Client: An arginine on one helix of my target sits among acidic and aromatic side chains of my nanobody. The target is a putative phage repressor from Brachyspira: MINEYNYKKEIGARLKLYRETQKYNQKDFSSKLGIKQESLSRYESGNQSVPDEIKLKLSKENVNIDWLITGKGDMFINNSKKMNNDSDFNIFDSSDKKENEEWHGIYSKYLLEDSEPVQETIQKNINLIKVINADMKSNNVIQIPNELKNYEGKLVAVIQKGDDMEPIIKDSSIVLCDTEGYQGAGMYVIKINNIYMVKRISIKPNYYIIKSDNKLYDSFEVHIDDEQLKIGGKVRFVANVFY

The starting nanobody is: QVQLQESGGGLVQAGGSLRLSCAASGGILSLGEMAWFRQAPGKAREFAAGIDLDDGSTDYEDSVKGRFTISRDNAKNTMYLQMNSLKPEDTAVYYCAARPFLEIYDENGEIKYLYWGKGTQVTVSS

A model of the two together, with the target as the first chain:
């Protein structure tokens, strides 16, 4: 029991260590490997074995497979001189390095100016969530309002794009929603044809009615059986950001 | 709230087949993936198979590739796991799990499966 669980967890932890050493986030690393981010998450947690195809790809990237599997030896194959190959690998490193080197967000500035015990306390405080943009560029965090503590661990933050939900939700506002799907008339984060949006939703017998609060934008209907419609969760909080 | 209910478990001889079902209800339009996990006696729970609810792509643990097939019936909001060529090593409690398309991460940066069924026992006798 313990040995088998430790085996997959240990391999997953070493895979995660390699990824972090190369300064990839999960999204960029999974894209580089040609897999979904969800699969990489399962590999790194030890919930799923790393497939042999992925091990082969890692070996071509100069990863020592004996180290990955057993923990013995160095992380890299001794032929590290292959690092003169600068093509696709350096492109991903440049993107991650830019984000890691900039200290412009409220989160980064606040945590860096404080002592490490205060930073650890804030990082362990489950009242903070990362703002997740559809384009995945935001590093901001927001404290969950006390009125929403019952949704702790179940909230998602997205950035409103455009003016279609004005006057209630302004362009660039931070929107928090739950993940419980449709819960009656209200505002929701939804996805249609892989495009995320915030809309006011209500239901008729065969259709969802999708409305923008800005009356310059037309409402439309989506059939309840349309597989392209996803309703993520009800909007619970909006914070306007002015620059 | 999303609810998941497994069925179809039971006792089967080695080399046999079994089909598991997982019916989903409540908030199902919020889901991005459904998956089967299994937990053998004395072992940690592990991923067996998953299906992406946007594009239908599938993923399998290596030990079940070629023997297990995951599928879904959107009209019934039901996911299936067809298990063929069963081995005694496949004996486990099989759990249906799901995660929202709006991904939630734990403190270790790992994607959370928020919704779980109660599990169904599969026993493969030699």
């Amino acid at each position: 029991m313990i040995n088998e669980y430790n085996y997959k967890k240990e391999i997953g932890a070493r895979l995660k260590l390699y990824r972090e050493t190369q300064k990839y986030n999960q999204k960029d690393f999974s894209s580089k490997l040609g897999i979904k981010q969800e699969s990489l998450s399962r590999y790194e947690s030890g919930n799923q074995s790393v497939p042999d195809e992925i091990k082969l790809k890692l070996s071509k990237e100069n990863v020592n497979i004996d180290w990955l599997i057993t923990g013995k030896g160095d992380m890299f194959i001794n032929n590290s001189k292959k690092m003169n190959n600068d093509s696709d690998f350096n492109i991903f490193d440049s993107s991650d390095k830019k984000e890691n080197e900039e200290w412009h967000g409220i989160y980064s500035k606040y945590l860096l100016e404080d002592s490490e015990p205060v930073q650890e306390t804030i990082q362990k405080n489950i009242n903070l969530i990362k703002v997740i943009n559809a384009d995945m560029k935001s590093n901001n965090v927001i404290q969950i309002p006390n009125e929403l503590k019952n949704y702790e661990g179940k909230l998602v933050a997205v950035i409103q794009k455009g003016d279609d939900m004005e006057p209630i939700i302004k362009d660039s506002s931070i929107v928090l929603c739950d993940t419980e799907g449709y819960q009656g008339a209200g505002m929701y984060v939804i996805k249609i044809n892989n495009i995320y949006m915030v809309k006011r939703i209500s239901i008729k017998p065969n259709y969802y009615i999708i409305k923008s609060d800005n009356k310059l934008y037309d409402s439309f209907e989506v059939h309840i059986d349309d597989e392209q419609l996803k309703i993520g969760g009800k909007v619970r909080f909006v914070a306007n950001v002015f620059y | 709230q999303v609810q998941l209910q497994e069925s179809g478990g039971g006792l089967v001889q080695a080399g046999g087949s079994l089909r598991l079902s997982c019916a989903a209800s409540g908030g199902i339009l919020s889901l991005g993936e459904m998956a089967w996990f299994r937990q053998a006696p004395g072992k940690a729970r592990e991923f067996a198979a998953g299906i992406d609810l946007d594009d239908g792509s599938t993923d399998y643990e290596d030990s079940v590739k070629g023997r297990f097939t995951i599928s879904r019936d959107n009209a019934k909001n039901t996911m299936y796991l067809q298990m063929n060529s069963l081995k005694p090593e496949d004996t486990a409690v099989y759990y249906c799990a799901a995660r929202p398309f709006l991904e939630i991460y734990d403190e270790n940066g790992e994607i959370k499966y928020l919704y779980w069924g109660k599990g169904t026992q599969v026993t493969v006798s030699s």

Consultant: That is target Arg42, numbering each chain sequentially rather than by an antibody scheme. Every effect here comes from comparing predicted interfaces, so structures and outcomes alike are computed, not measured.

Client: Is the G27I candidate, in CDR1, predicted to bind more tightly or more loosely than the start?

Consultant: More loosely. Gly27 only grazes target Glu180 and Gly181, and with isoleucine the binder cannot be placed reliably. The loop may need glycine's flexibility or small size. The start remains the current lead.

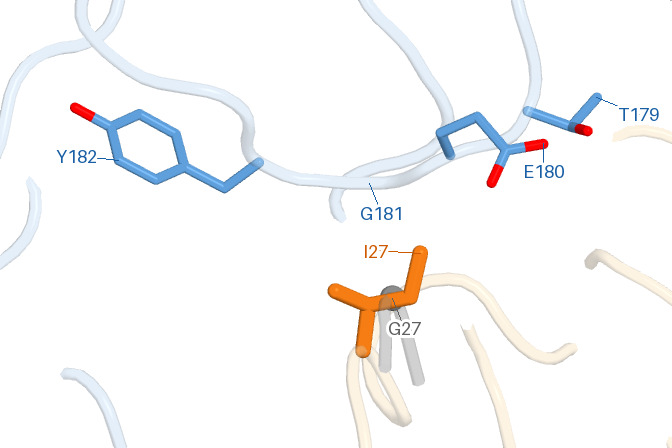
G27I near target Thr179, Glu180, Gly181 and Tyr182, with the old side chain gray, the new one orange and target residues blue. Here and below, any dashes link polar atoms that lie close in one sampled model; some don't hold up in repeat predictions, and the text doesn't count them.

Client: Is S57T, in CDR2, expected to weaken binding?

Consultant: No, comparable binding is expected. Serine brushes target Lys36, while threonine, with its extra methyl, rests against it. That brings no clear benefit, so Ser57 stays.

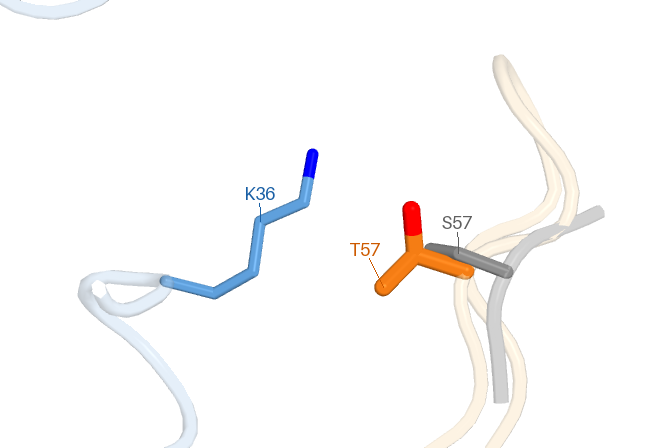
S57T with target Lys36.

Client: Is L29N, in CDR1, expected to enhance or reduce affinity?

Consultant: It is expected to enhance it. Leucine's packing against target Tyr208 and Ile231 goes, but the backbone hydrogen bond to Ile231 survives. Elsewhere, binder Tyr105 settles against target Gln37 and Ser41, and binder Gly109's backbone bonds to target Gln26, so the benefit may be indirect. This candidate becomes the current lead.

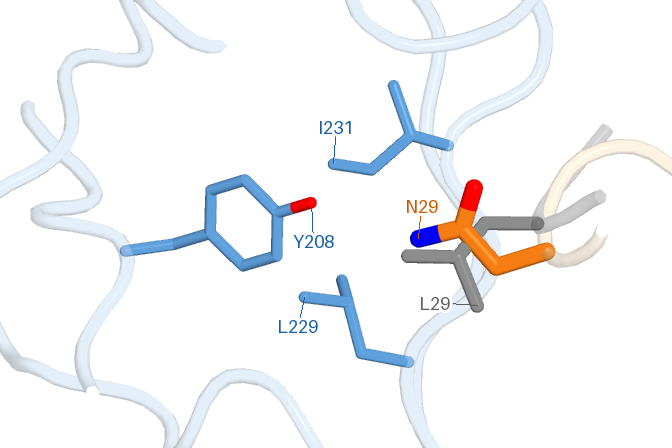
L29N with target Tyr208, Leu229 and Ile231.

Client: What is the predicted effect of E103T, in CDR3?

Consultant: Positive. Glu103 sits near the like charge of target Glu38, whereas threonine hydrogen-bonds to it. Binder Asp52 also stops crowding that glutamate. Relief of repulsion probably explains the gain, and the current lead now carries L29N/E103T.

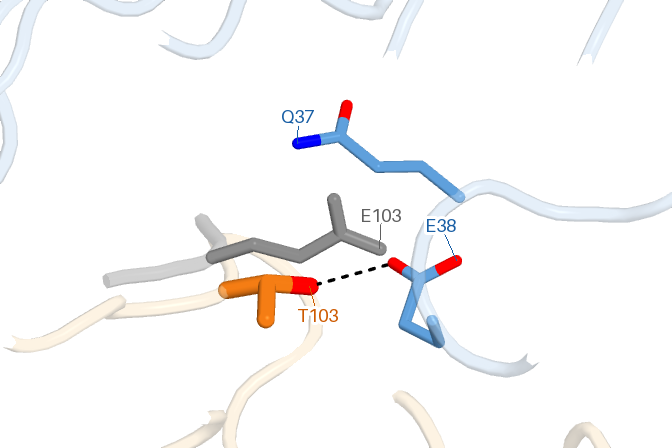
E103T with target Gln37 and Glu38.

Client: Might K112I, also in CDR3, be expected to bind more poorly?

Consultant: No, modelled binding is similar. Lysine's hydrogen bond to the backbone of target Gly153 disappears, and isoleucine finds no lasting partner. The bond seems dispensable, but the replacement is not kept.

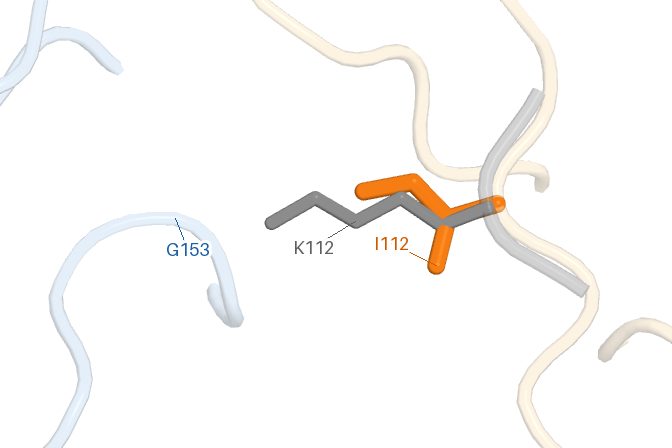
K112I with target Gly153.

Client: After D55N, in CDR2, how well is the nanobody predicted to bind?

Consultant: Far less well than the current lead, by prediction. Asp55 forms a salt bridge with target Lys36. Asparagine is nearly the same size but neutral, and holds no stable contact, which suggests that the charge matters. Asp55 stays.

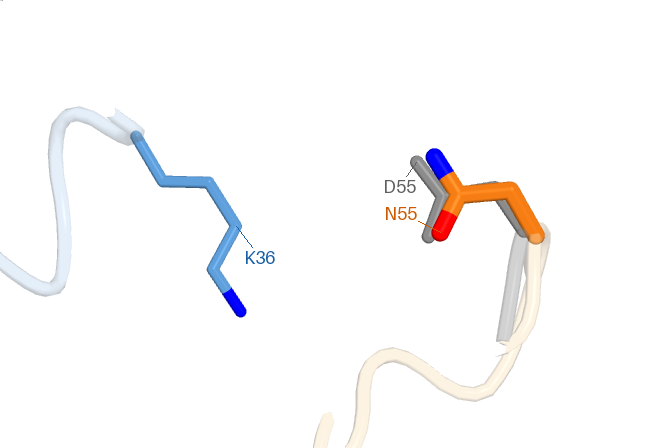
D55N with target Lys36.

Client: Does L31K, in CDR1, tighten or loosen predicted binding?

Consultant: It loosens it greatly. Leu31's backbone hydrogen-bonds to target Lys230, while the new lysine keeps no dependable contact, and binder Phe101 loses its packing against target Ile231. A positive charge near a target lysine may unsettle the loop. Leucine is retained.

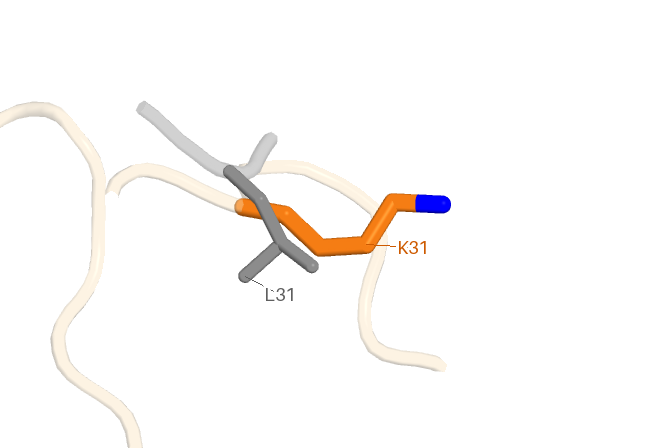
L31K, with no target residue close enough to be drawn.

Client: Would F101Y, in CDR3, be expected to bind less well?

Consultant: Yes, weaker binding is predicted. Phe101 nestles among target Lys191, Tyr196, Lys230, Ile231 and Gly232, and tyrosine keeps all but Ile231. Its hydroxyl may be hard to accommodate there, and the current lead stands.

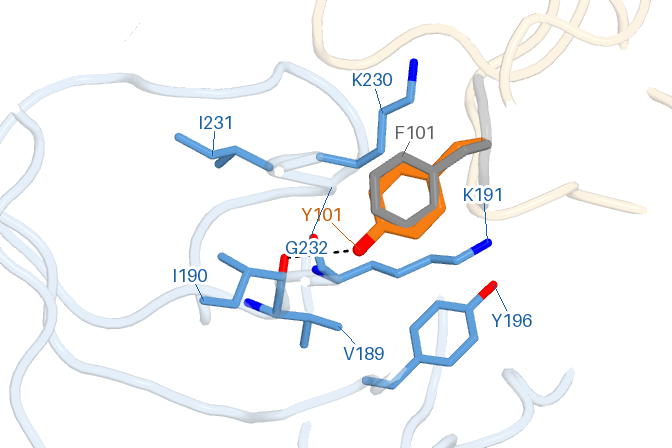
F101Y with target Lys191, Tyr196, Lys230, Ile231 and Gly232.

Client: Should I expect D55T to raise or lower affinity?

Consultant: Expect it to lower affinity sharply. Threonine offers nothing steady in place of the bridge to target Lys36, and binder Ser57 loses its hydrogen bond to that lysine too. A hydroxyl apparently cannot stand in for a carboxylate, and the candidate is dropped.

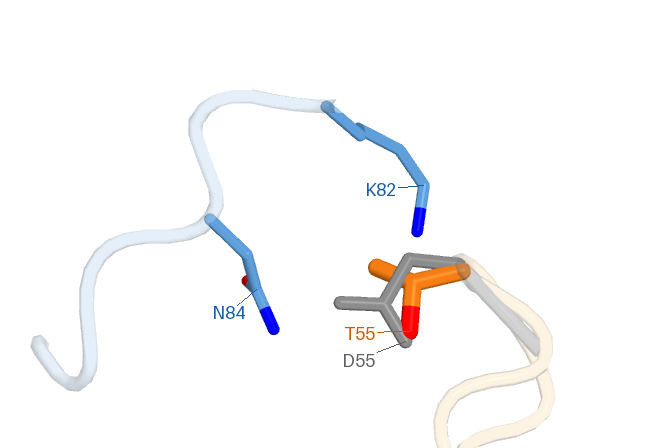
D55T, with the old binder laid onto the new pose and target Lys82 and Asn84 drawn.

Client: Briefly, what is the computed effect of D55P on binding?

Consultant: Strongly negative. Proline gives up the bridge to target Lys36 without a substitute, and neighbouring binder Asp54 loses its bridge to target Lys191. The rigid ring may distort CDR2, though the missing charge could be enough. The current lead is unchanged.

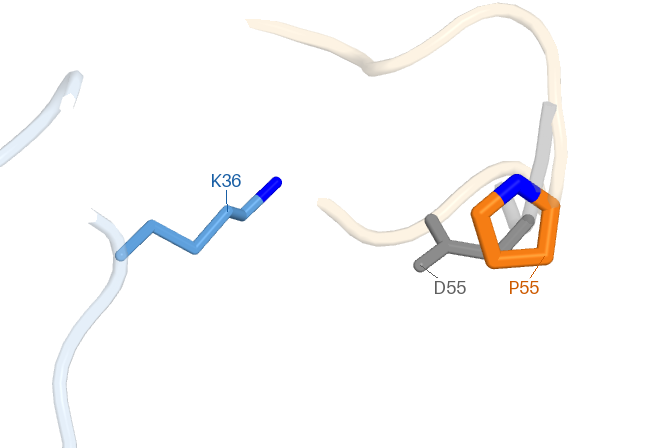
D55P with target Lys36.

Client: Might N29D be expected to bind more poorly?

Consultant: Yes, poorer binding is expected. Asn29 lightly brushes target Tyr208, Leu229, Lys230 and Ile231, while aspartate grazes only Lys230. Such faint contacts explain little, but a charge may be costly beside this largely nonpolar patch. Asn29 stays.

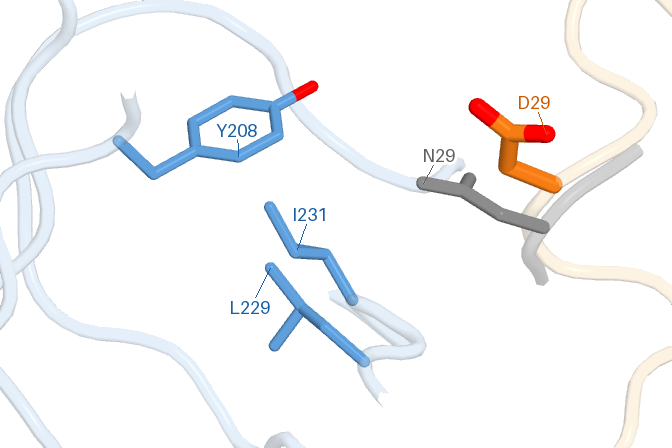
N29D with target Tyr208, Leu229 and Ile231.

Client: How does binding fare after Y105E, in CDR3?

Consultant: It is predicted to be weaker than before. Tyrosine lies against target Gln37 and Ser41, whereas glutamate forms a salt bridge with target Lys130. Binder Thr103 and Gly109 also lose their bonds to target Glu38 and Gln26, respectively. The new bridge seemingly cannot repay these losses, so tyrosine remains.

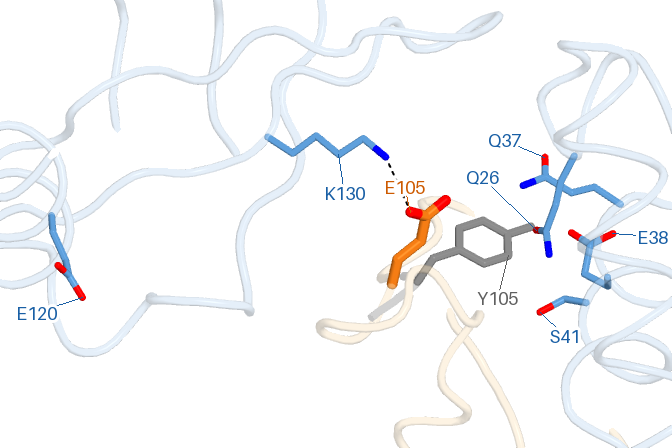
Y105E with target Gln26, Gln37, Glu38, Ser41 and Lys130.

Client: Is the D55L candidate predicted to hold the target more tightly or more loosely than the current lead?

Consultant: Much more loosely, as modelled. Leucine cannot bridge to target Lys36 and makes no persistent contact. The binder shifts, and its Asp52 loses that lysine as well. As with asparagine, threonine and proline, lost charge is the likely cause, and aspartate is kept.

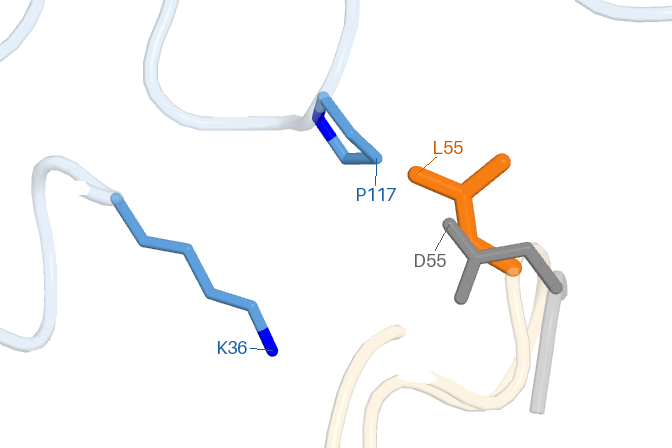
D55L with target Lys36 and Pro117.

Client: Would a loss of binding be expected with L102F, in CDR3?

Consultant: No, about the same binding is predicted. Leu102 fits against target Val156, Val189, Tyr196 and Gly232. Phenylalanine also reaches target Cys177, but binder Leu31 and Lys112 lose their hydrogen bonds to the target. This hydrophobic patch seems to tolerate extra bulk without rewarding it, so leucine stays.

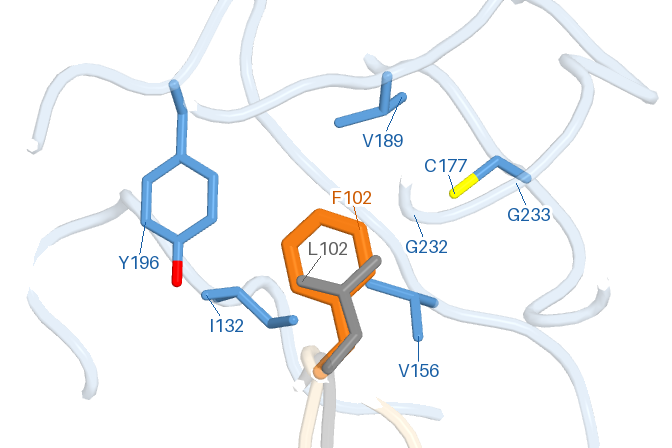
L102F with target Val156, Cys177, Val189, Tyr196 and Gly232.

Client: Is N108D, in CDR3, expected to be affinity-enhancing or affinity-reducing?

Consultant: Expected to be enhancing. Asn108 hydrogen-bonds through its backbone to target Lys16. Aspartate keeps that bond and adds a salt bridge to the same lysine, probably helping because its partner is already in place. The replacement joins the current lead.

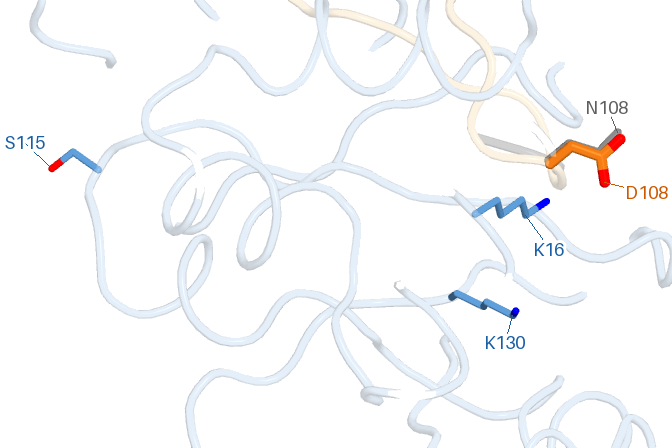
N108D with target Lys16, Ser115 and Lys130.

Client: What is the predicted effect of K112I on this background?

Consultant: Neutral. Again the bond to target Gly153 goes, isoleucine makes no regular contact, and binder Ile104 leaves target Lys154. New packing of binder Phe101 against target Ile190, and of binder Glu107 against target Lys130, may compensate. Lys112 stays.

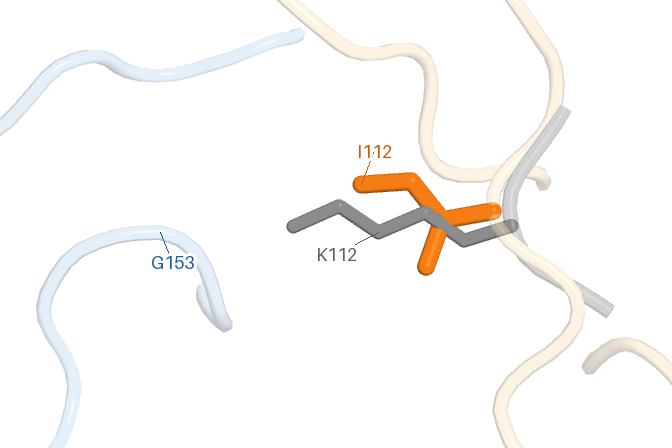
K112I with target Gly153.

Client: Which design is best overall?

Consultant: L29N/E103T/N108D, which is predicted to bind far better than the start, with moderate confidence in its interface. Its sequence is: QVQLQESGGGLVQAGGSLRLSCAASGGINSLGEMAWFRQAPGKAREFAAGIDLDDGSTDYEDSVKGRFTISRDNAKNTMYLQMNSLKPEDTAVYYCAARPFLTIYDEDGEIKYLYWGKGTQVTVSS

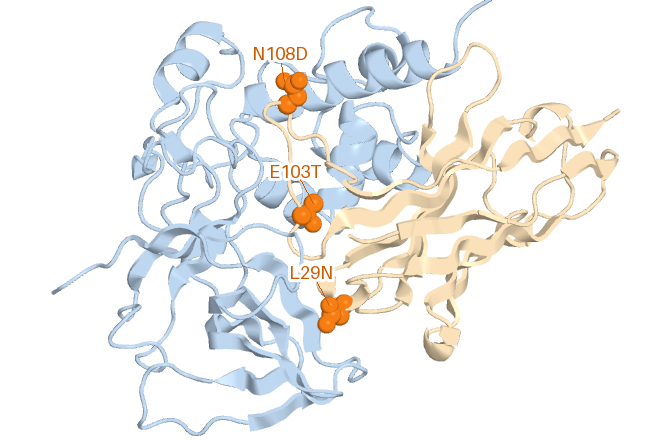
The whole final complex, with the target pale blue, the binder pale orange and side chains that differ from the start as orange spheres.

Client: So what does this target want from a binder?

Consultant: The predictions favor acids at particular target lysines: binder Asp55 at Lys36 above all, and binder Asp108 at Lys16. They also favor a neutral hydrogen-bonding side chain at binder position 103, facing target Glu38, and asparagine over leucine or aspartate at 29. For packing, they prefer the binder's Phe101 and Tyr105, with leucine or phenylalanine at 102. Binder Glu33, Phe47, Asp59 and Tyr113 surround target Arg42, though no replacement tests their importance.

Binder positions 57 and 112 tolerate the replacements tried. The predictions argue against removing the charge at 55, putting isoleucine at 27 or lysine at 31, adding a hydroxyl to the ring at 101, or trading the ring at 105 for an acid.